# Designing a minibinder against a DUF4936 family protein

The target was a DUF4936 family protein from Nevskiaceae: MKVIASPSLYVYYRISEAKAETARGAAARLADLLAAQRIERPRLMRRPEANAQGQQTWMEVYERWDPSWLTTLDRAVTDSGLGALIEGSRHLELFLDLPSSEQGDAT

The starting design was a helical minibinder of 91 residues: HREREREREREREELLKKYMLENVLVQTLSMVQGVEEGKKLVMKGLKAIKANNLKEVKKIMKKLKKILKTKKPDLWQKVKGRYADAEKIMQ

In silico complex, binder last:
């Protein structure tokens, strides 16, 4: 019997290769701002390759989605300086876990 | 035990509906980047879903639909099916 866990929030965007080190500092500040508000630090990743425009694709993963975070996350993106470094749009999407064979009943 | 199984299934279906509505809203946030009114509506919609206030969610999604049709028509074409699904869920 399946139990539906909270979704994960995936946030992804482009960062210019030339600004990547500065953006790493901003992402660290973002994580600190979120932790101060009791939101777990995201896992931060990138695609291995840059695109033809010299941009890296970065992804932040937030496990255990809670809609109440979104206002705080939006403010932290601005206050960290990360928002100013993002090229184009910042994308957000929810994903549910696929159940494993070891998953049991919730109760 | 038949009643408990039916109740668990209803609870699961309701939870899935909430996550589906939340996903439409978070994806809409990407599409209303630079439109402050749209961003505020997404935040209010998420609060309304948490409060199980589907009347308010319907109002908010109607306003977001209008913003997308008016200010982001290309993106509206990509997401309109998800809005139709959401409206069906909330009937």
């Amino acid at each position: 019997m399946k139990v539906i866990a909270s979704p994960s929030l995936y946030v992804y965007y482009r960062i210019s290769e030339a600004k990547a080190e500065t953006a790493r500092g901003a992402a660290a500040r973002l994580a600190d701002l979120l932790a101060a508000q009791r939101i777990e630090r995201p896992r931060l990743m990138r695609r291995p390759e840059a695109n033809a425009q010299g941009q890296q694709t970065w992804m932040e993963v937030y496990e255990r989605w809670d809609p109440s975070w979104l206002t705080t996350l939006d403010r932290a993106v601005t206050d960290s300086g990360l928002g100013a470094l993002i090229e184009g749009s910042r994308h957000l999407e929810l994903f549910l876990d696929l159940p494993s064979s070891e998953q049991g009943d919730a109760t | 035990h038949r009643e408990r199984e039916r109740e668990r299934e209803r609870e699961r279906e309701e939870l899935l509906k909430k996550y589906m509505l939340e996903n439409v809203l978070v994806q809409t946030l990407s599409m209303v980047q630079g439109v402050e009114e749209g961003k505020k509506l997404v935040m209010k919609g998420l609060k309304a879903i948490k409060a199980n206030n589907l009347k308010e969610v319907k109002k908010i999604m109607k306003k977001l639909k209008k913003i997308l049709k008016t200010k982001k028509p290309d993106l509206w074409q990509k997401v309109k099916g998800r809005y139709a699904d959401a409206e069906k869920i909330m009937q």

Let's begin with the site. The binder's first helix ran past a target loop carrying I4 and P7, then along a target strand carrying L92, E93 and L94, with the target's W65 and R90 nearby. The binder's second helix met a target helix that presented P67, L70, T71 and D74.

All structures and outcomes here were computed, with no binding measured in an experiment. Each mutant was made from the best design so far and compared with it.

## 1. E22→K

E22→K was predicted to destabilize the complex severely. The binder's E22, in the first helix, had hydrogen-bonded to target W65 and rested against target P67. With lysine there, the binder could not be placed reliably, so this spot may tolerate a positive charge poorly.

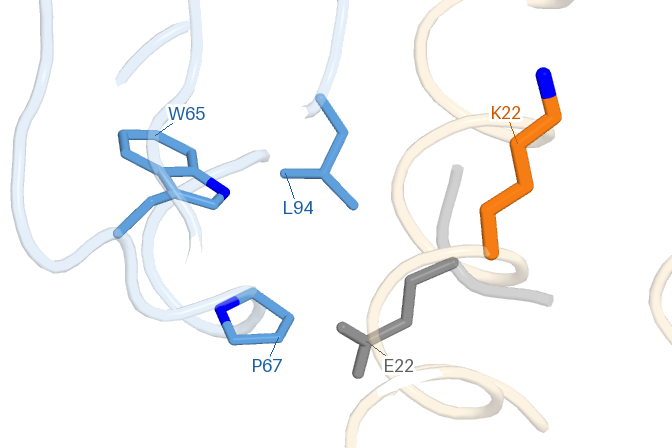
E22→K beside target W65, P67 and L94, with the old side chain in gray, the new one in orange and target residues in blue. These views use one predicted model apiece and draw its polar contacts as dashes; the discussion ignores those that don't recur across predictions.

## 2. Y19→R + S30→W

The mutant Y19→R + S30→W scored far below the starting design. In the first helix, R19 kept tyrosine's contact with target P7, gave up target I4, and reached target L96 and the backbone of target A5. W30 lay against target S89, R90 and H91, but lacked serine's hydrogen bonds to the backbone of target R90 and L92. Other contacts with target I4 and W65 also disappeared. Either change could have been responsible.

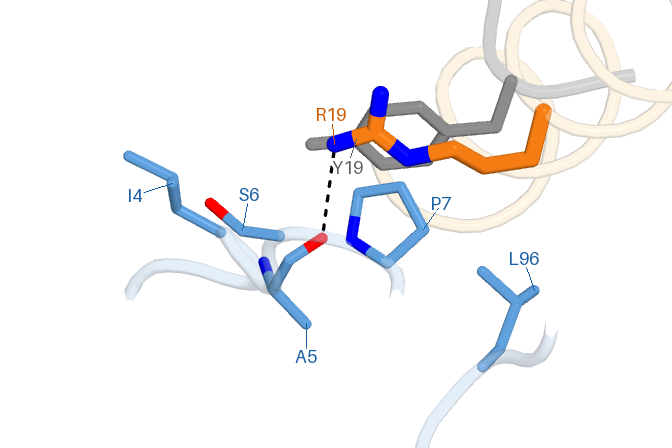
Y19→R with target I4, A5, P7 and L96.

## 3. Y19→K + I89→M

With Y19→K + I89→M, the design was predicted to bind much worse, and no dependable pose emerged. The binder's Y19 had covered target I4 and P7, whereas its I89, in the fourth helix, had made no lasting contact. That makes position 19 the likelier cause, although this pair could not establish it.

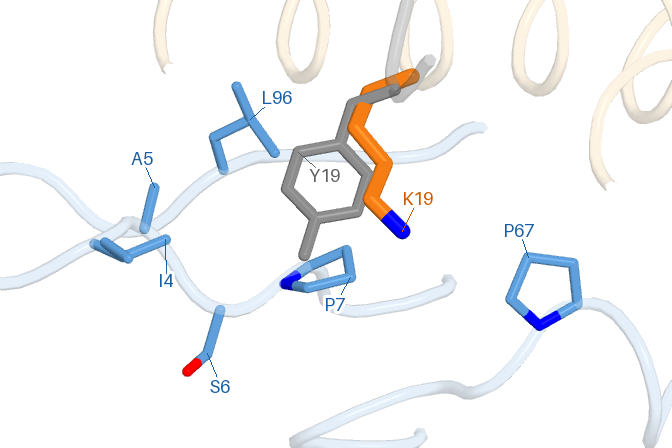
Y19→K with target I4, P7, P67 and L96.

## 4. E22→Y

E22→Y left predicted affinity about the same and was not kept. Tyrosine gave up the hydrogen bond to target W65 and instead lay against that residue, still touching target P67. Aromatic packing may have compensated for the lost bond.

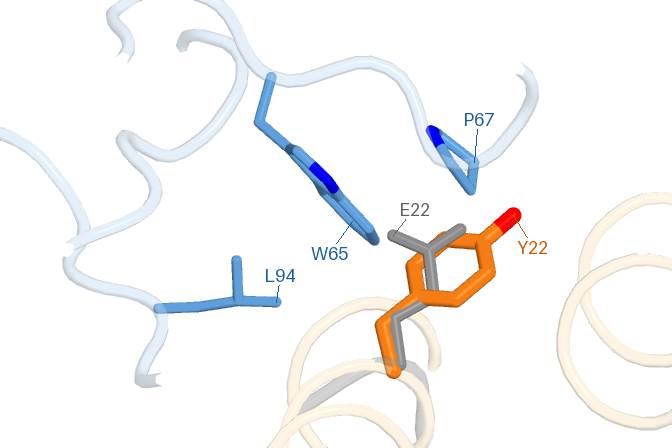
E22→Y with target W65, P67 and L94.

## 5. Q27→Y + M43→Y

Together, Q27→Y + M43→Y scored about level with the starting design, which stayed in place. In the first helix, Y27 touched target E93 as glutamine had. In the second, Y43 preserved the contacts with target T71 and L70 and added a hydrogen bond to target D74. Binder R82 gained a salt bridge to target E93, while binder L46 left target L70. The new polar contacts brought no net benefit.

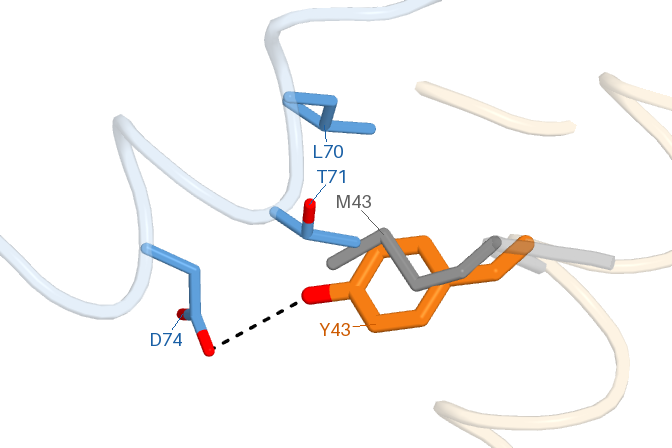
M43→Y with target L70, T71 and D74.

## 6. N23→K

Predicted affinity decreased sharply with N23→K. The binder's N23, in the first helix, had touched target L94 and hydrogen-bonded to its backbone, but the mutant had no reliable pose. Lysine cannot accept a hydrogen bond, which may matter against this strand.

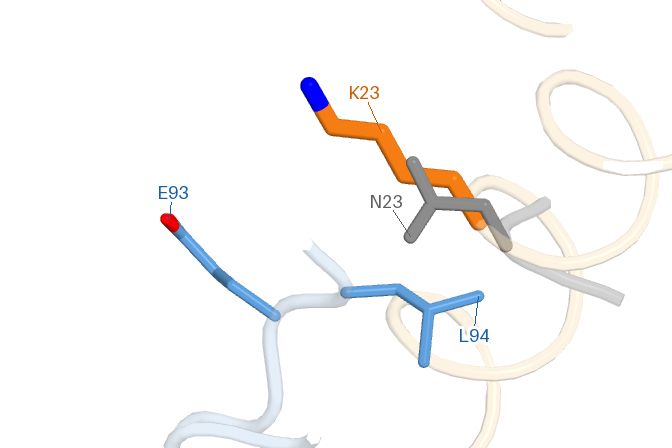
N23→K with target E93 and L94.

## 7. Y19→M

Y19→M made the modelled interface deteriorate badly, leaving the binder's placement uncertain. This time position 19 changed alone. Methionine is hydrophobic but flexible, so the target loop around I4 and P7 seemed to need something more specific, perhaps tyrosine's flat ring against the proline.

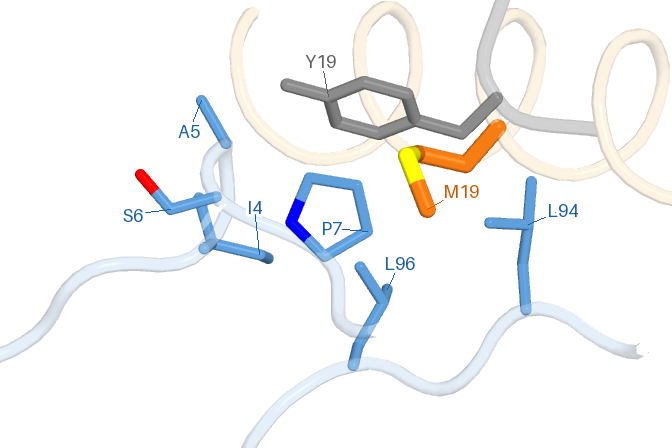
Y19→M with target I4, P7, L94 and L96.

## 8. R12→D + S30→E

R12→D + S30→E was predicted to stabilize the complex and became the best design so far. In the first helix, D12 touched target I4 as arginine had. E30 traded serine's backbone hydrogen bonds for packing against target R90 and L92 and a salt bridge to that arginine. It also came near the like charge of target D74, and binder E22 and V26 lost their contacts with target W65. The salt bridge was a plausible source of the gain, but the changes came together, and both were carried forward.

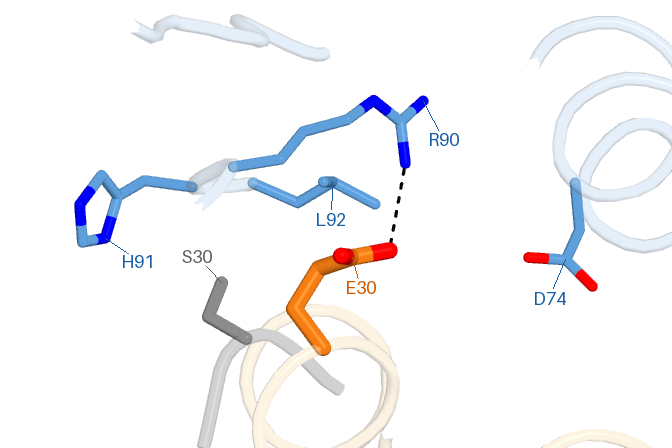
S30→E with target D74, R90, H91 and L92.

## 9. E30→W

E30→W scored below the new best design. Tryptophan settled against target S89 and H91, giving up the salt bridge to target R90. Hydrogen bonds appeared from binder Y19 to target S6 and from binder E22 to target W65, while some packing on target L96 and T71 was lost. The result suggested that the charge pair was worth more than a large ring.

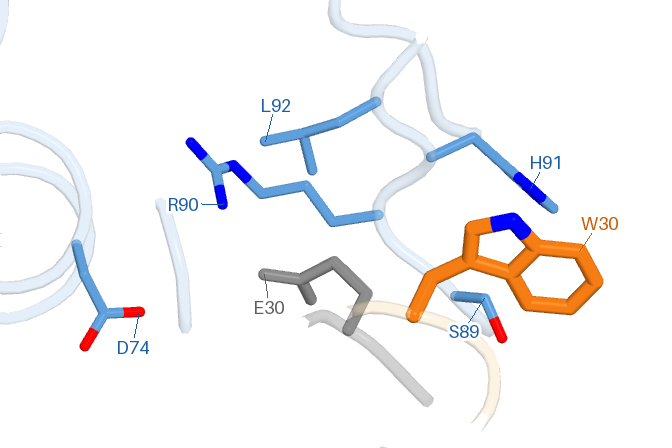
E30→W with target D74, S89, R90, H91 and L92.

## 10. N23→Y

The N23→Y mutant was predicted to bind far worse, with no trustworthy arrangement of the two chains. A bulky ring probably could not fit where asparagine had reached the backbone of target L94.

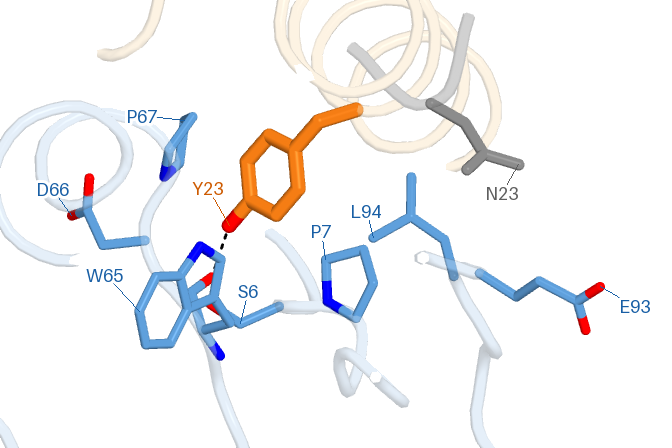
N23→Y with target P7, W65, P67, E93 and L94.

## 11. V26→I

With V26→I, predicted affinity decreased. The binder's V26, in the first helix, had touched target L92, and isoleucine reached target L94 as well. The contacts did not explain the loss, though there may have been little room for an extra carbon.

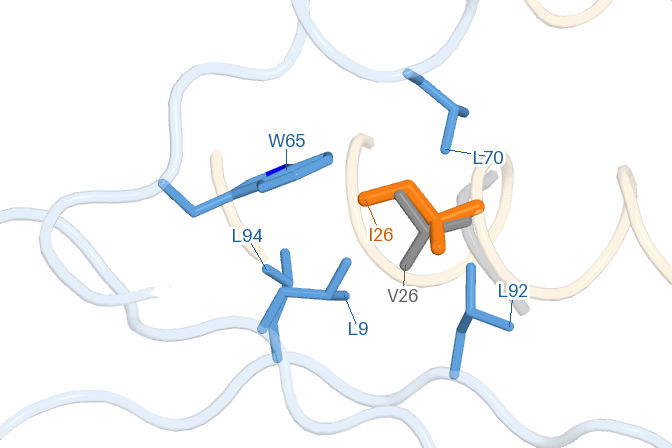
V26→I with target L9, W65, L70, L92 and L94.

## 12. E30→D + M43→K

E30→D + M43→K was predicted to destabilize the complex greatly, and the binder found no clear pose. The shorter acid may have reached target R90 less easily, while lysine put a charge where methionine had covered target L70 and T71. We could not separate these effects.

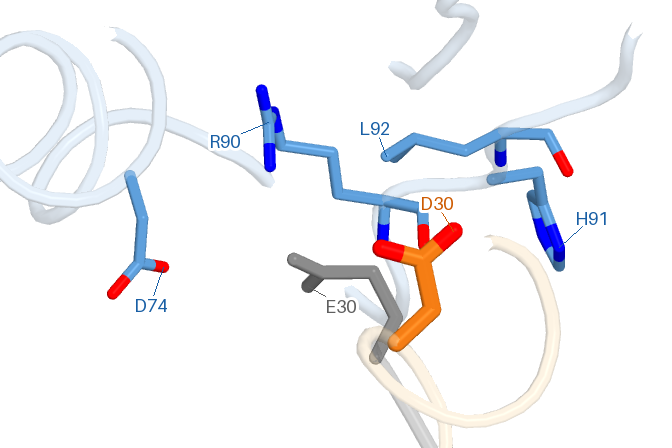
E30→D, laid onto the earlier design's pose, with target D74, R90, H91 and L92.

## 13. E5→D

E5→D made no appreciable difference to predicted binding and was not adopted. Neither acid, near the start of the binder's first helix, held a consistent contact with the target.

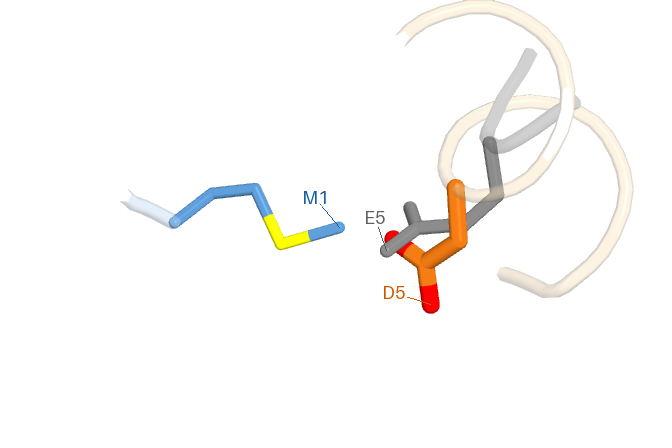
E5→D with target M1.

## 14. L29→Y

The modelled interface improved with L29→Y, and the change was carried forward. Leucine, late in the first helix, had rested on target L70. Tyrosine kept that contact and extended to target D74, touching it and forming a hydrogen bond, although binder L46 lost contact with target L70. A ring tipped with a hydroxyl seemed well suited to a hydrophobic patch bordered by an acid.

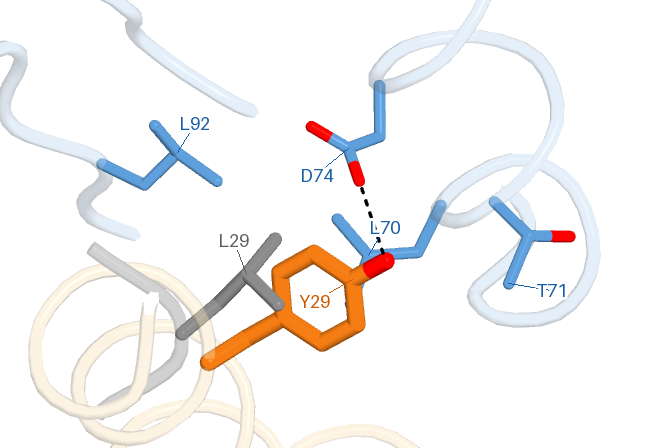
L29→Y with target L70, T71, D74 and L92.

## 15. E30→K

E30→K scored far below the best design so far. Glutamate had paired with target R90 and lain against target L92, whereas lysine only grazed the arginine. Reversing the charge probably turned attraction into repulsion, and the nearby target D74 evidently offered no rescue.

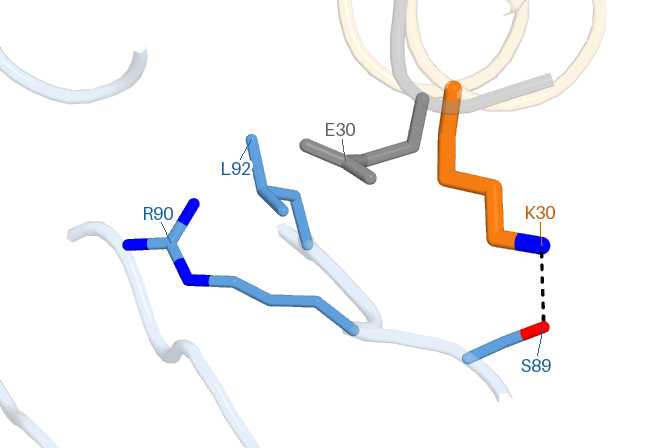
E30→K with target S89, R90 and L92.

## 16. L16→I

Predicted affinity held roughly steady with L16→I, so leucine stayed. In the first helix, L16 had by now only brushed target L96, and isoleucine leaned on target I4 instead. Either hydrophobic shape appeared acceptable at this edge of the interface.

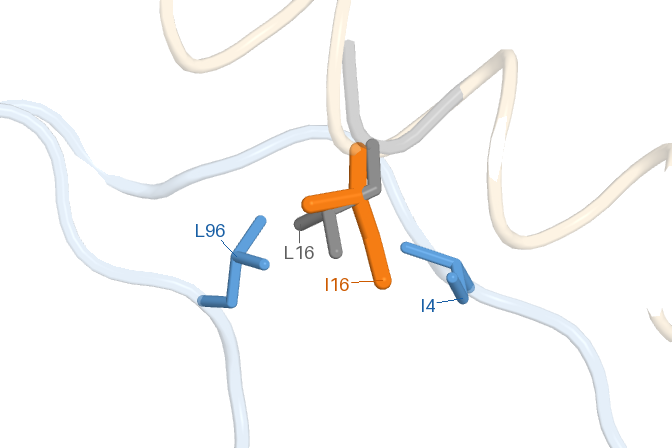
L16→I with target I4 and L96.

## 17. E30→W

E30→W, now made in the design carrying Y29, was again predicted to bind worse. Tryptophan touched target S89, H91 and L92, and binder V26 regained target W65. Once more, added packing apparently failed to replace the salt bridge to target R90.

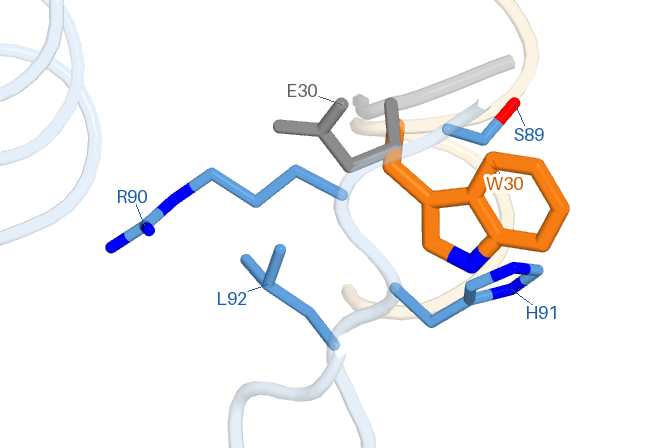
E30→W with target S89, R90, H91 and L92.

## 18. N23→E

Predicted affinity increased with N23→E, and the change was kept. Glutamate preserved both the packing on target L94 and the hydrogen bond to its backbone, and also lay against target E93 despite their shared charge. Elsewhere, binder E22 reached target L94, binder Q27 bonded to the backbone of target L92, and binder Y29 touched target T71. Binder E30 no longer sat close to target D74. A longer hydrogen-bond acceptor may have let the whole helix settle more favorably.

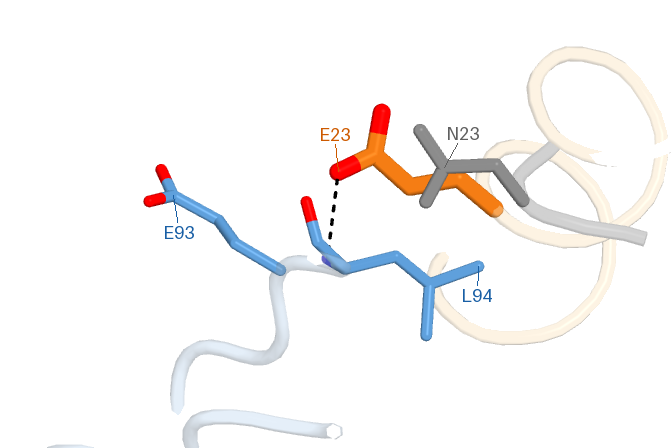
N23→E with target E93 and L94.

## What the target wants from a binder

The overall best design carried R12→D + N23→E + L29→Y + S30→E. It had a confidently modelled interface and was predicted to bind far better than the start.

Its sequence was: HREREREREREDEELLKKYMLEEVLVQTYEMVQGVEEGKKLVMKGLKAIKANNLKEVKKIMKKLKKILKTKKPDLWQKVKGRYADAEKIMQ

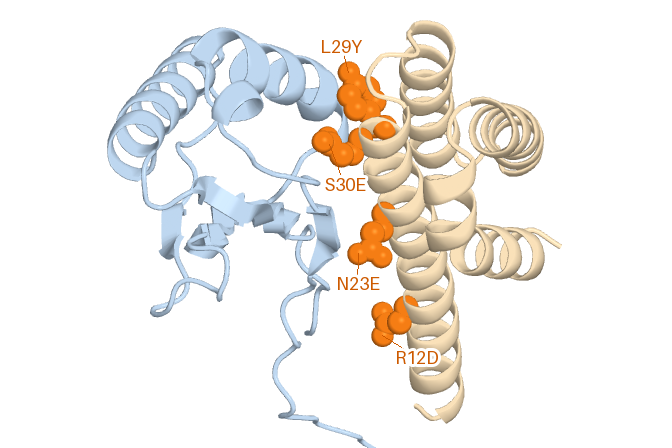
The whole final complex, with the target in pale blue, the binder in pale orange and the side chains that differ from the start as orange spheres.

So what should we take away? The predictions favored an interface carried mainly by the binder's first helix. They preferred tyrosine at 19 against target P7, a slim hydrogen-bond acceptor at 23 facing the backbone of target L94, and a compact valine at 26 against target L92. At 23, glutamate did best. Farther along, they favored tyrosine at 29, spanning target L70 and D74, and glutamate at 30, paired with target R90. In the modelled complex, the second helix supported these with K39 paired to target D74 and with M43 and L46 on the target helix. Binder D12 was never tested alone, so its contribution remained open.

The predictions argued against lysine at binder positions 22, 23 and 30, against large rings at 23 and 30, against enlarging valine to isoleucine at 26, and against giving up the tyrosine at 19.